The target is a PIN domain-containing protein from Cyanophyceae, possibly one domain of a longer chain: MTVFAVVLDSCVLYPMYLRDTLLCAAEAGLYQPYWTEEILEGAFGNLIKDERITPQKADSLYKLVNKAFPEAMIPVTPKLIPCMDNHEGDRHVLAAALIAKAQVIVSDNLKHFPESSLNQFRVEAQSADTFLTFLWDLSPETMVDVLRTQVKGKKKPKLTILDLLDRLKEQTPTLVQRYQTFNQ

The starting design is a 66-residue minibinder: REEIERKIRRVERKRIALAERFWKRYKKLKRKGKDEEAKEAHDEFTDEFIELNKERRRLKEELARA

In silico complex, binder last:
């Protein structure tokens, strides 16, 4: 059985809590994540530029995600970029999806992934909320464990499940609603 | 016009097949710690993919004139 292959765009890896939720779901075995060097640079480089993390923290994060997901890096080099037809800034994402035979590109910049560019590769672009809600509907118990594990791992400052849901609700409101309904 | 479109579809199938063969081989080499061989496979894939893309671009230009 082919593992459910997904390319994660920079914009869903930039916000810390969303990134952690997505990666914890992947660690739980719900999907196989893929990215490029440019995806990680876009996310972590912008965190440095926006003064959200230090360069040292960004380097640690880069090493951590690559160690956790050793098969996730798709080697898309600059010479391959002109070979794609979609929005110039996102060609490396589409190239990664082609190489990995991904079913989904997870991005909150959906206008950069028009259907005309994706149909030839049988790939769909989904928002983070849509994608995580799909994973929830696949296994609610697993996603509850994902969110609880995410909370448990946060010690400074200590994070409650309500804090996490509050942090996620702007980007993934449907996922949050699913959790609240399920744990009633 | 129809023949040109058929040639474009054939080039696209070649690009997809090439990428699939590369990715299978690249993952295997990286899993075995054969980084230099993985780089060589990647370089070969890149050169071939660029050549297929040039053919794809030429055919698209031909179609636009048809």
């Amino acid at each position: 059985m082919t593992v459910f292959a997904v390319v994660l765009d920079s914009c869903v890896l930039y916000p810390m809590y969303l990134r952690d939720t997505l990666l914890c779901a992947a660690e739980a075995g719900l999907y196989q994540p893929y990215w490029t060097e440019e995806i990680l640079e876009g996310a972590f480089g912008n965190l440095i530029k926006d003064e959200r993390i230090t360069p040292q923290k960004a380097d640690s994060l880069y090493k951590l995600v690559n160690k956790a997901f050793p098969e996730a890096m798709i080697p898309v080099t600059p010479k391959l970029i002109p070979c794609m037809d979609n929005h110039e800034g996102d060609r490396h994402v589409l190239a990664a999806a082609l190489i990995a035979k991904a079913q989904v590109i997870v991005s909150d910049n959906l206008k950069h992934f028009p259907e005309s560019s994706l149909n030839q590769f049988r790939v769909e672009a989904q928002s983070a909320d849509t994608f995580l809600t799909f994973l929830w509907d696949l296994s609610p118990e697993t996603m509850v464990d994902v969110l609880r594990t995410q909370v448990k791992g946060k010690k400074k400052p200590k994070l409650t499940i309500l804090d996490l849901l509050d942090r996620l609700k702007e980007q993934t409101p449907t996922l949050v609603q699913r959790y609240q309904t399920f744990n009633q | 016009r129809e023949e040109i479109e058929r040639k474009i579809r054939r080039v696209e199938r070649k690009r997809i097949a090439l990428a699939e063969r590369f990715w299978k081989r690249y993952k295997k080499l990286k899993r075995k710690g054969k980084d230099e061989e993985a780089k060589e496979a990647h370089d070969e894939f890149t050169d071939e993919f660029i050549e297929l893309n040039k053919e794809r671009r030429r055919l698209k230009e031909e179609l636009a004139r048809a």

The site combines a hydrophobic patch on the target's helices (Leu80, Cys83, Leu98 and Ile99) with loops carrying Pro75, Thr77, Asp85, Lys101 and Gln120 to Arg122. The binder meets it with two helices, presenting Phe22 and Trp23 from the first and Phe45 and Phe49 from the second. Each candidate is made from, and compared with, the best design so far, called the parent sequence. All structures and changes in binding are computed, and none is confirmed by measurement.

## Candidate 1: positions 45 and 49

F45L+F49K scores far below the parent sequence. In the binder's second helix, Phe45 rests on target Leu80 and Ile99, while Phe49 covers target Leu80, Cys83, Met84 and Leu98. The candidate has no reliable modelled placement. Shrinking one ring to leucine and replacing the other with a charge probably spoils the hydrophobic fit, although the two effects cannot be separated.

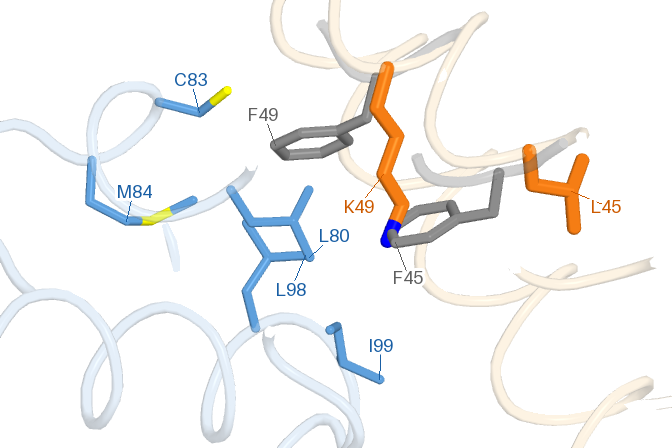
F45L+F49K is laid onto the parent pose, with old side chains gray, new ones orange, and target Leu80, Cys83, Met84, Leu98 and Ile99 blue. Dashes in these pictures mark polar contacts in a single prediction; the text follows the consensus of the predictions, so the two can differ.

## Candidate 2: positions 19, 20, 22 and 27

A19D+E20R+F22Y+K27A is a far poorer predicted binder. In the parent's first helix, Ala19 and Phe22 meet target Ile99, Glu20 forms a salt bridge with target Lys101, and Lys27 grazes target Glu71. No dependable complex emerges after the edits. An aspartate beside a hydrophobic residue and an arginine facing a lysine are both plausible causes.

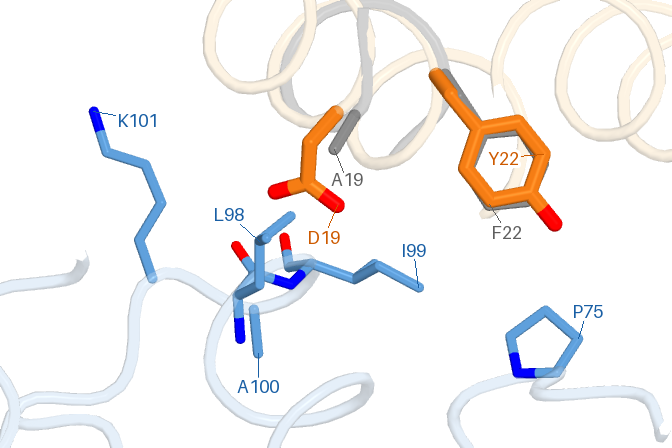
A19D and F22Y are overlaid on the parent pose near target Pro75, Ile99 and Lys101.

## Candidate 3: positions 20 and 56

With E20K+R56D, the design scores far below the parent sequence. Binder Glu20 and Arg56 originally pair with target Lys101 and Asp85, respectively. Reversing both charges would turn attraction into repulsion, which may explain why the candidate cannot be placed with confidence.

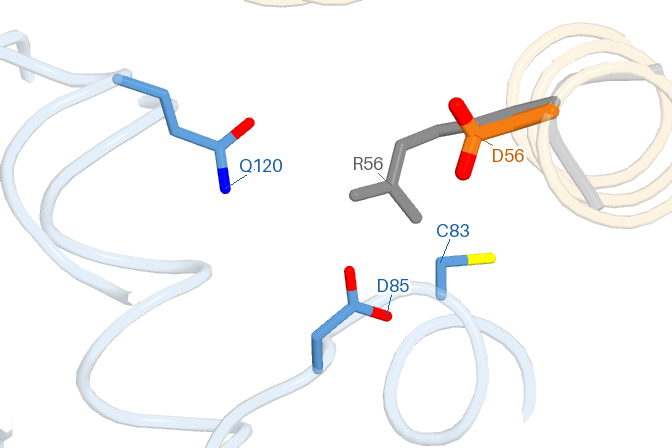
R56D is superimposed on the parent pose beside target Cys83, Asp85 and Gln120.

## Candidate 4: position 42

H42N scores above the parent sequence and is carried forward. In the second helix, asparagine keeps histidine's hydrogen bond to the backbone of target Pro75 but gives up its packing against Pro75 and Thr77. Binder Trp23 now reaches target Pro75, and binder Thr46 gains a hydrogen bond to target Thr77 while losing contact with Leu80. The smaller side chain may let its neighbours settle closer to this loop.

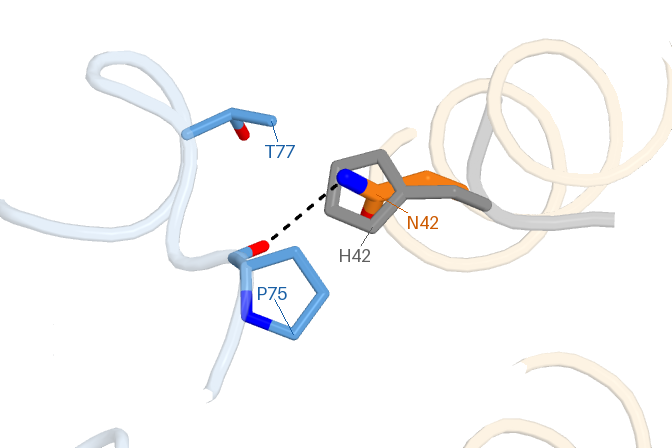
H42N is shown with target Pro75 and Thr77.

## Candidate 5: position 22

F22I makes a far poorer predicted binder. The parent's Phe22 spans target Pro75 and Ile99, whereas the isoleucine variant finds no convincing position. Isoleucine is hydrophobic too, so the ring's reach or flat shape probably matters.

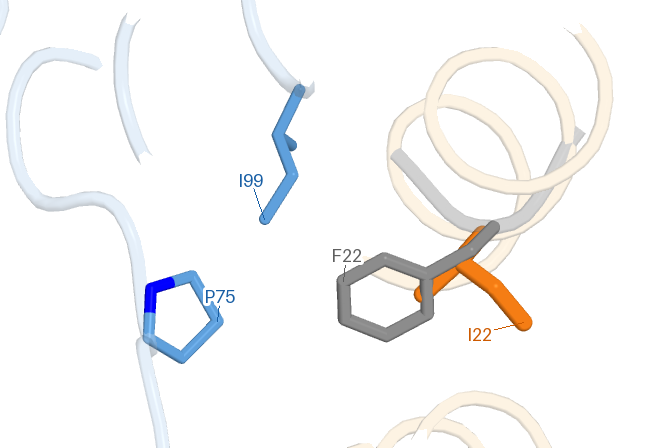
F22I is laid onto the parent pose by target Pro75 and Ile99.

## Candidate 6: positions 22, 45, 49 and 56

F22W+F45D+F49K+R56E scores far below the parent sequence. Charges replace the two binder rings that cover target Leu80 and its neighbours, a larger ring faces target Ile99, and glutamate replaces the arginine paired with target Asp85. The resulting placement is uncertain. Burying charges is probably costly, but no single edit can be blamed.

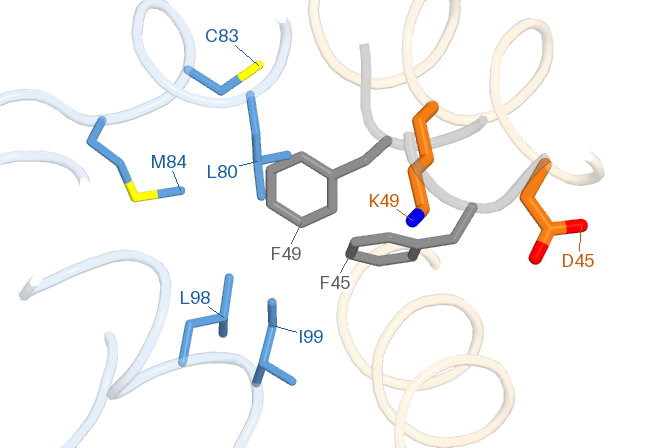
F45D and F49K appear on the parent pose against target Leu80, Cys83, Met84, Leu98 and Ile99.

## Candidate 7: positions 16 and 57

I16R+R57K is a far better predicted binder and becomes the parent sequence. In the first helix, Ile16 only brushes target Gln120. Arg16 instead lies against target Arg122 and hydrogen-bonds to the backbone of Phe121, despite the like charges of target Lys101 and Arg122. Binder Arg15 moves from the target's Cys83 backbone to Gln120 and Phe121, while binder Ala19 and Arg56 lose their contacts with target Ile99 and Asp85, respectively.

Binder position 57 makes no lasting contact before or after. Closer engagement of the target's Gln120 to Arg122 loop is therefore the likelier explanation, though neither edit is tested alone.

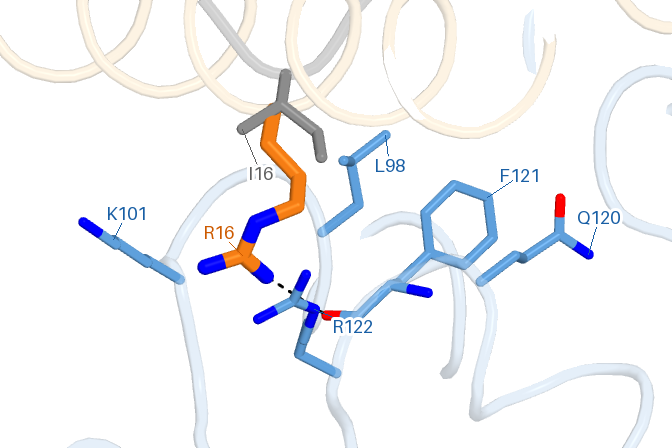
I16R is shown among target Leu98, Lys101, Gln120, Phe121 and Arg122.

## Candidate 8: position 22

F22L scores far below the parent sequence. Binder Phe22 sits against target Ile99, and with leucine there the complex is no longer reliably modelled. Since isoleucine fares similarly, the missing aromatic ring seems more important than where the replacement branches.

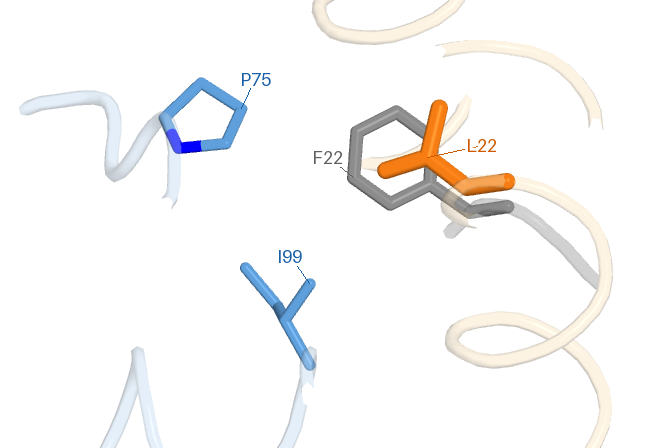
F22L is shown beside target Pro75 and Ile99.

## Candidate 9: position 53

N53L scores about level with the parent sequence and is not kept. In the second helix, leucine retains asparagine's contact with target Cys83 and adds Phe121. Binder Ala19 regains target Ile99 and binder Lys27 forms a salt bridge with target Glu71, but binder Glu12, Arg15 and Arg16 lose contacts with target Gln120 or Arg122. The gains and losses may cancel.

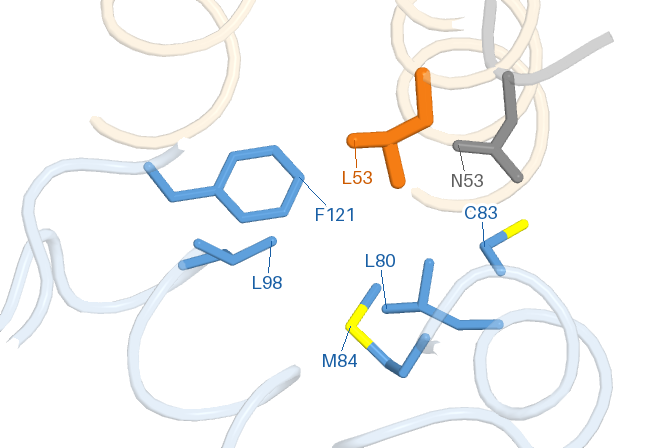
N53L appears with target Leu80, Cys83, Met84, Leu98 and Phe121.

## Candidate 10: positions 16, 27, 36 and 56

R16L+K27R+E36K+R56W is a better predicted binder, and all four edits are carried forward. Binder Leu16 gives up arginine's backbone hydrogen bond but nestles against target Phe121 and Arg122, without bringing positive charge near Lys101 and Arg122. Binder Trp56 leans on target Gln120, as arginine did. Binder position 27 still only skims target Glu71, and position 36 has no stable contact. Relief of repulsion at position 16 is a plausible contribution, but it is not isolated.

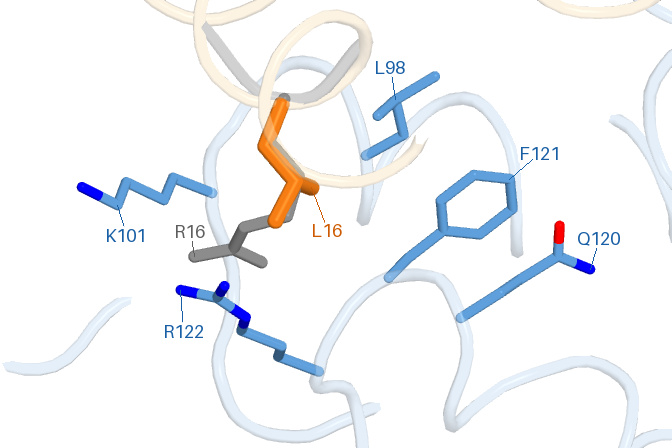
R16L is shown near target Lys101, Gln120, Phe121 and Arg122.

## Candidate 11: position 31

R31V leaves predicted binding essentially unchanged, and the parent sequence stands. Arg31, in the binder's first helix, forms a salt bridge with target Glu71, whereas valine makes no persistent contact. That bridge apparently contributes little, perhaps because water competes for both charges.

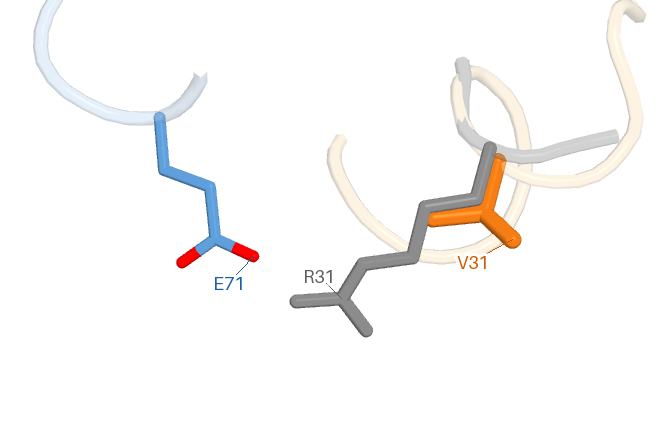
R31V is shown with target Glu71.

## Candidate 12: positions 23, 42, 49 and 53

W23T+N42Y+F49V+N53A scores far below the parent sequence. Binder Trp23 covers target Tyr34, Ile74, Pro75 and Ile99, and binder Phe49 spans the patch from target Leu80 to Phe121. The two asparagines meet the target's Pro75 backbone and Cys83. The candidate has no trustworthy placement, plausibly because threonine and valine cannot fill the space of the rings, though the other edits may contribute.

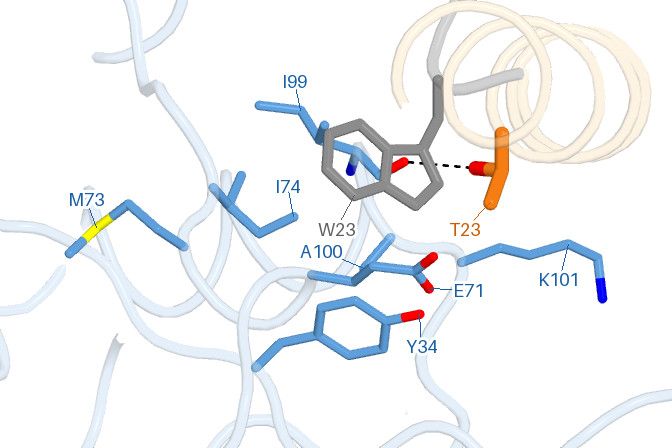
W23T is shown with target residues including Tyr34, Ile74 and Ile99.

## Candidate 13: position 15

R15M scores on a par with the parent sequence and is not adopted. Binder Arg15 hydrogen-bonds to target Gln120 and rests on Phe121, while methionine makes only glancing contact with these and target Leu98. The contacts do not explain why this loss costs so little.

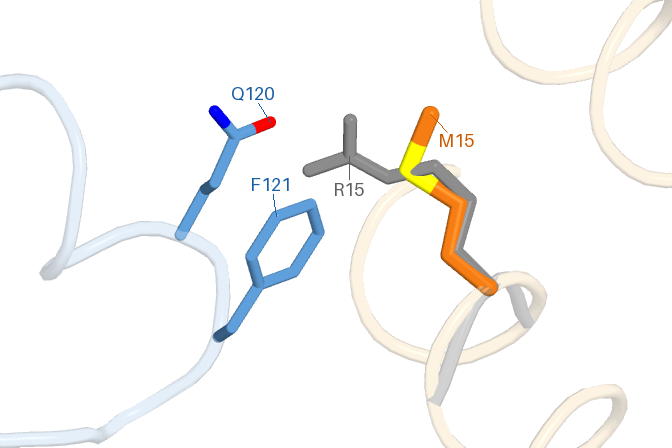
R15M appears beside target Gln120 and Phe121.

## Candidate 14: positions 42, 43, 46 and 56

N42I+D43N+T46Y+W56Q gives a far poorer predicted binder. In the parent's second helix, Asn42 and Thr46 hydrogen-bond to the target's Pro75 backbone and Thr77, Asp43 grazes target Thr77, and Trp56 meets target Gln120. No reliable arrangement is found for the candidate. Isoleucine's side chain cannot hydrogen-bond and tyrosine may crowd target Lys79 and Leu80, so either could be responsible.

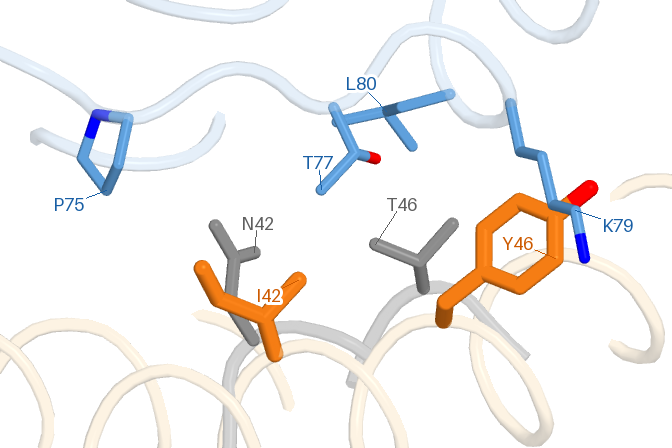
N42I and T46Y are overlaid on the parent pose by target Pro75, Thr77, Lys79 and Leu80.

## Candidate 15: positions 16 and 50

L16P+I50R scores far below the parent sequence. Binder Leu16 contacts target Phe121 and Arg122, and binder Ile50 contacts target Lys79, but neither replacement holds a steady contact. The binder shifts, with its Glu12 leaving target Gln120 and its Arg15 and Phe49 leaving target Phe121. Proline lacks a backbone amide hydrogen and may distort the first helix, while Arg50 may be repelled by target Lys79.

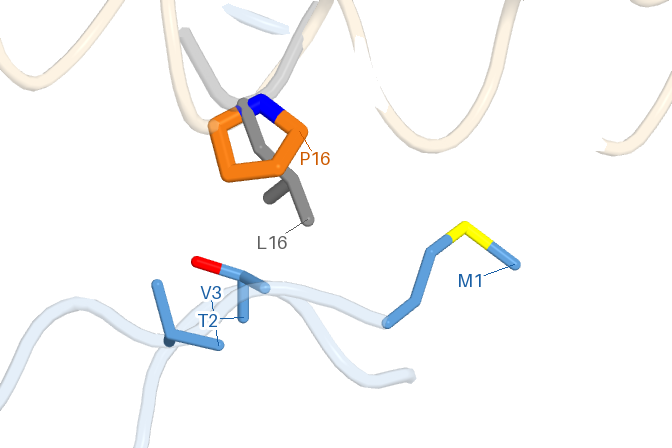
L16P is shown with the old binder laid onto the new pose, near target Met1, Thr2 and Val3.

## Candidate 16: positions 12 and 13

E12L+R13P is a poorer predicted binder. Binder Glu12 lies against target Gln120, which leucine scarcely reaches, and proline loses the faint contact of binder Arg13 with target Arg122. Looser packing or a disturbed first helix could account for the decline.

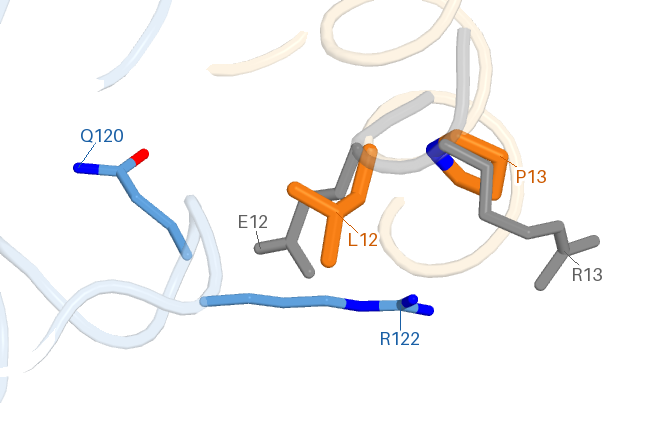
E12L+R13P is shown with target Gln120 and Arg122.

## The resulting design

The best design overall is candidate 10: REEIERKIRRVERKRLALAERFWKRYRKLKRKGKDKEAKEANDEFTDEFIELNKEWKRLKEELARA

It carries I16L+K27R+E36K+H42N+R56W+R57K relative to the starting design and is a far better predicted binder, with a confidently modelled interface.

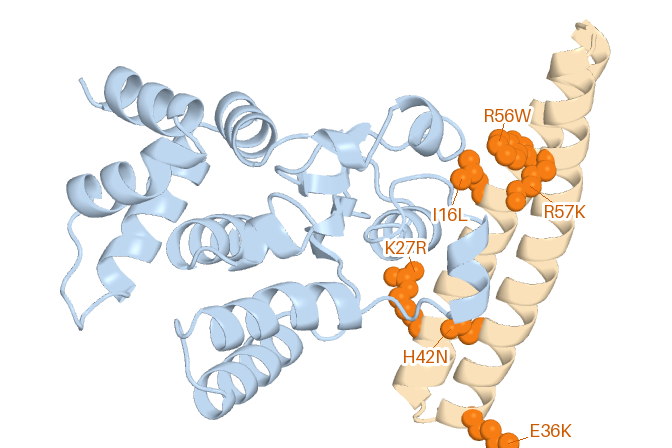
The final complex shows the target in pale blue, the binder in pale orange, and side chains that differ from the start as orange spheres.

## What the target wants

The predictions favor an aromatic core, with binder Phe22, Trp23, Phe45 and Phe49 covering the hydrophobic surface around target Leu80 and Ile99. The evidence is most direct for Phe22, which neither leucine nor isoleucine replaces; the other rings are changed only in combination.

Around this core, they favor small hydrogen-bonding residues, binder Asn42 and Thr46, against target Pro75 and Thr77. Binder position 16 appears to need a side chain that engages target Phe121 and Arg122, as both arginine and leucine do. The best design also keeps Glu20 opposite target Lys101, whereas binder positions 15, 31 and 53 each tolerate the hydrophobic replacement tried alone.

Judging from combined edits, the predictions disfavor charges or smaller side chains in the aromatic core, charge reversals at binder positions 20 and 56, bulky residues at 42 and 46, and proline in the first helix.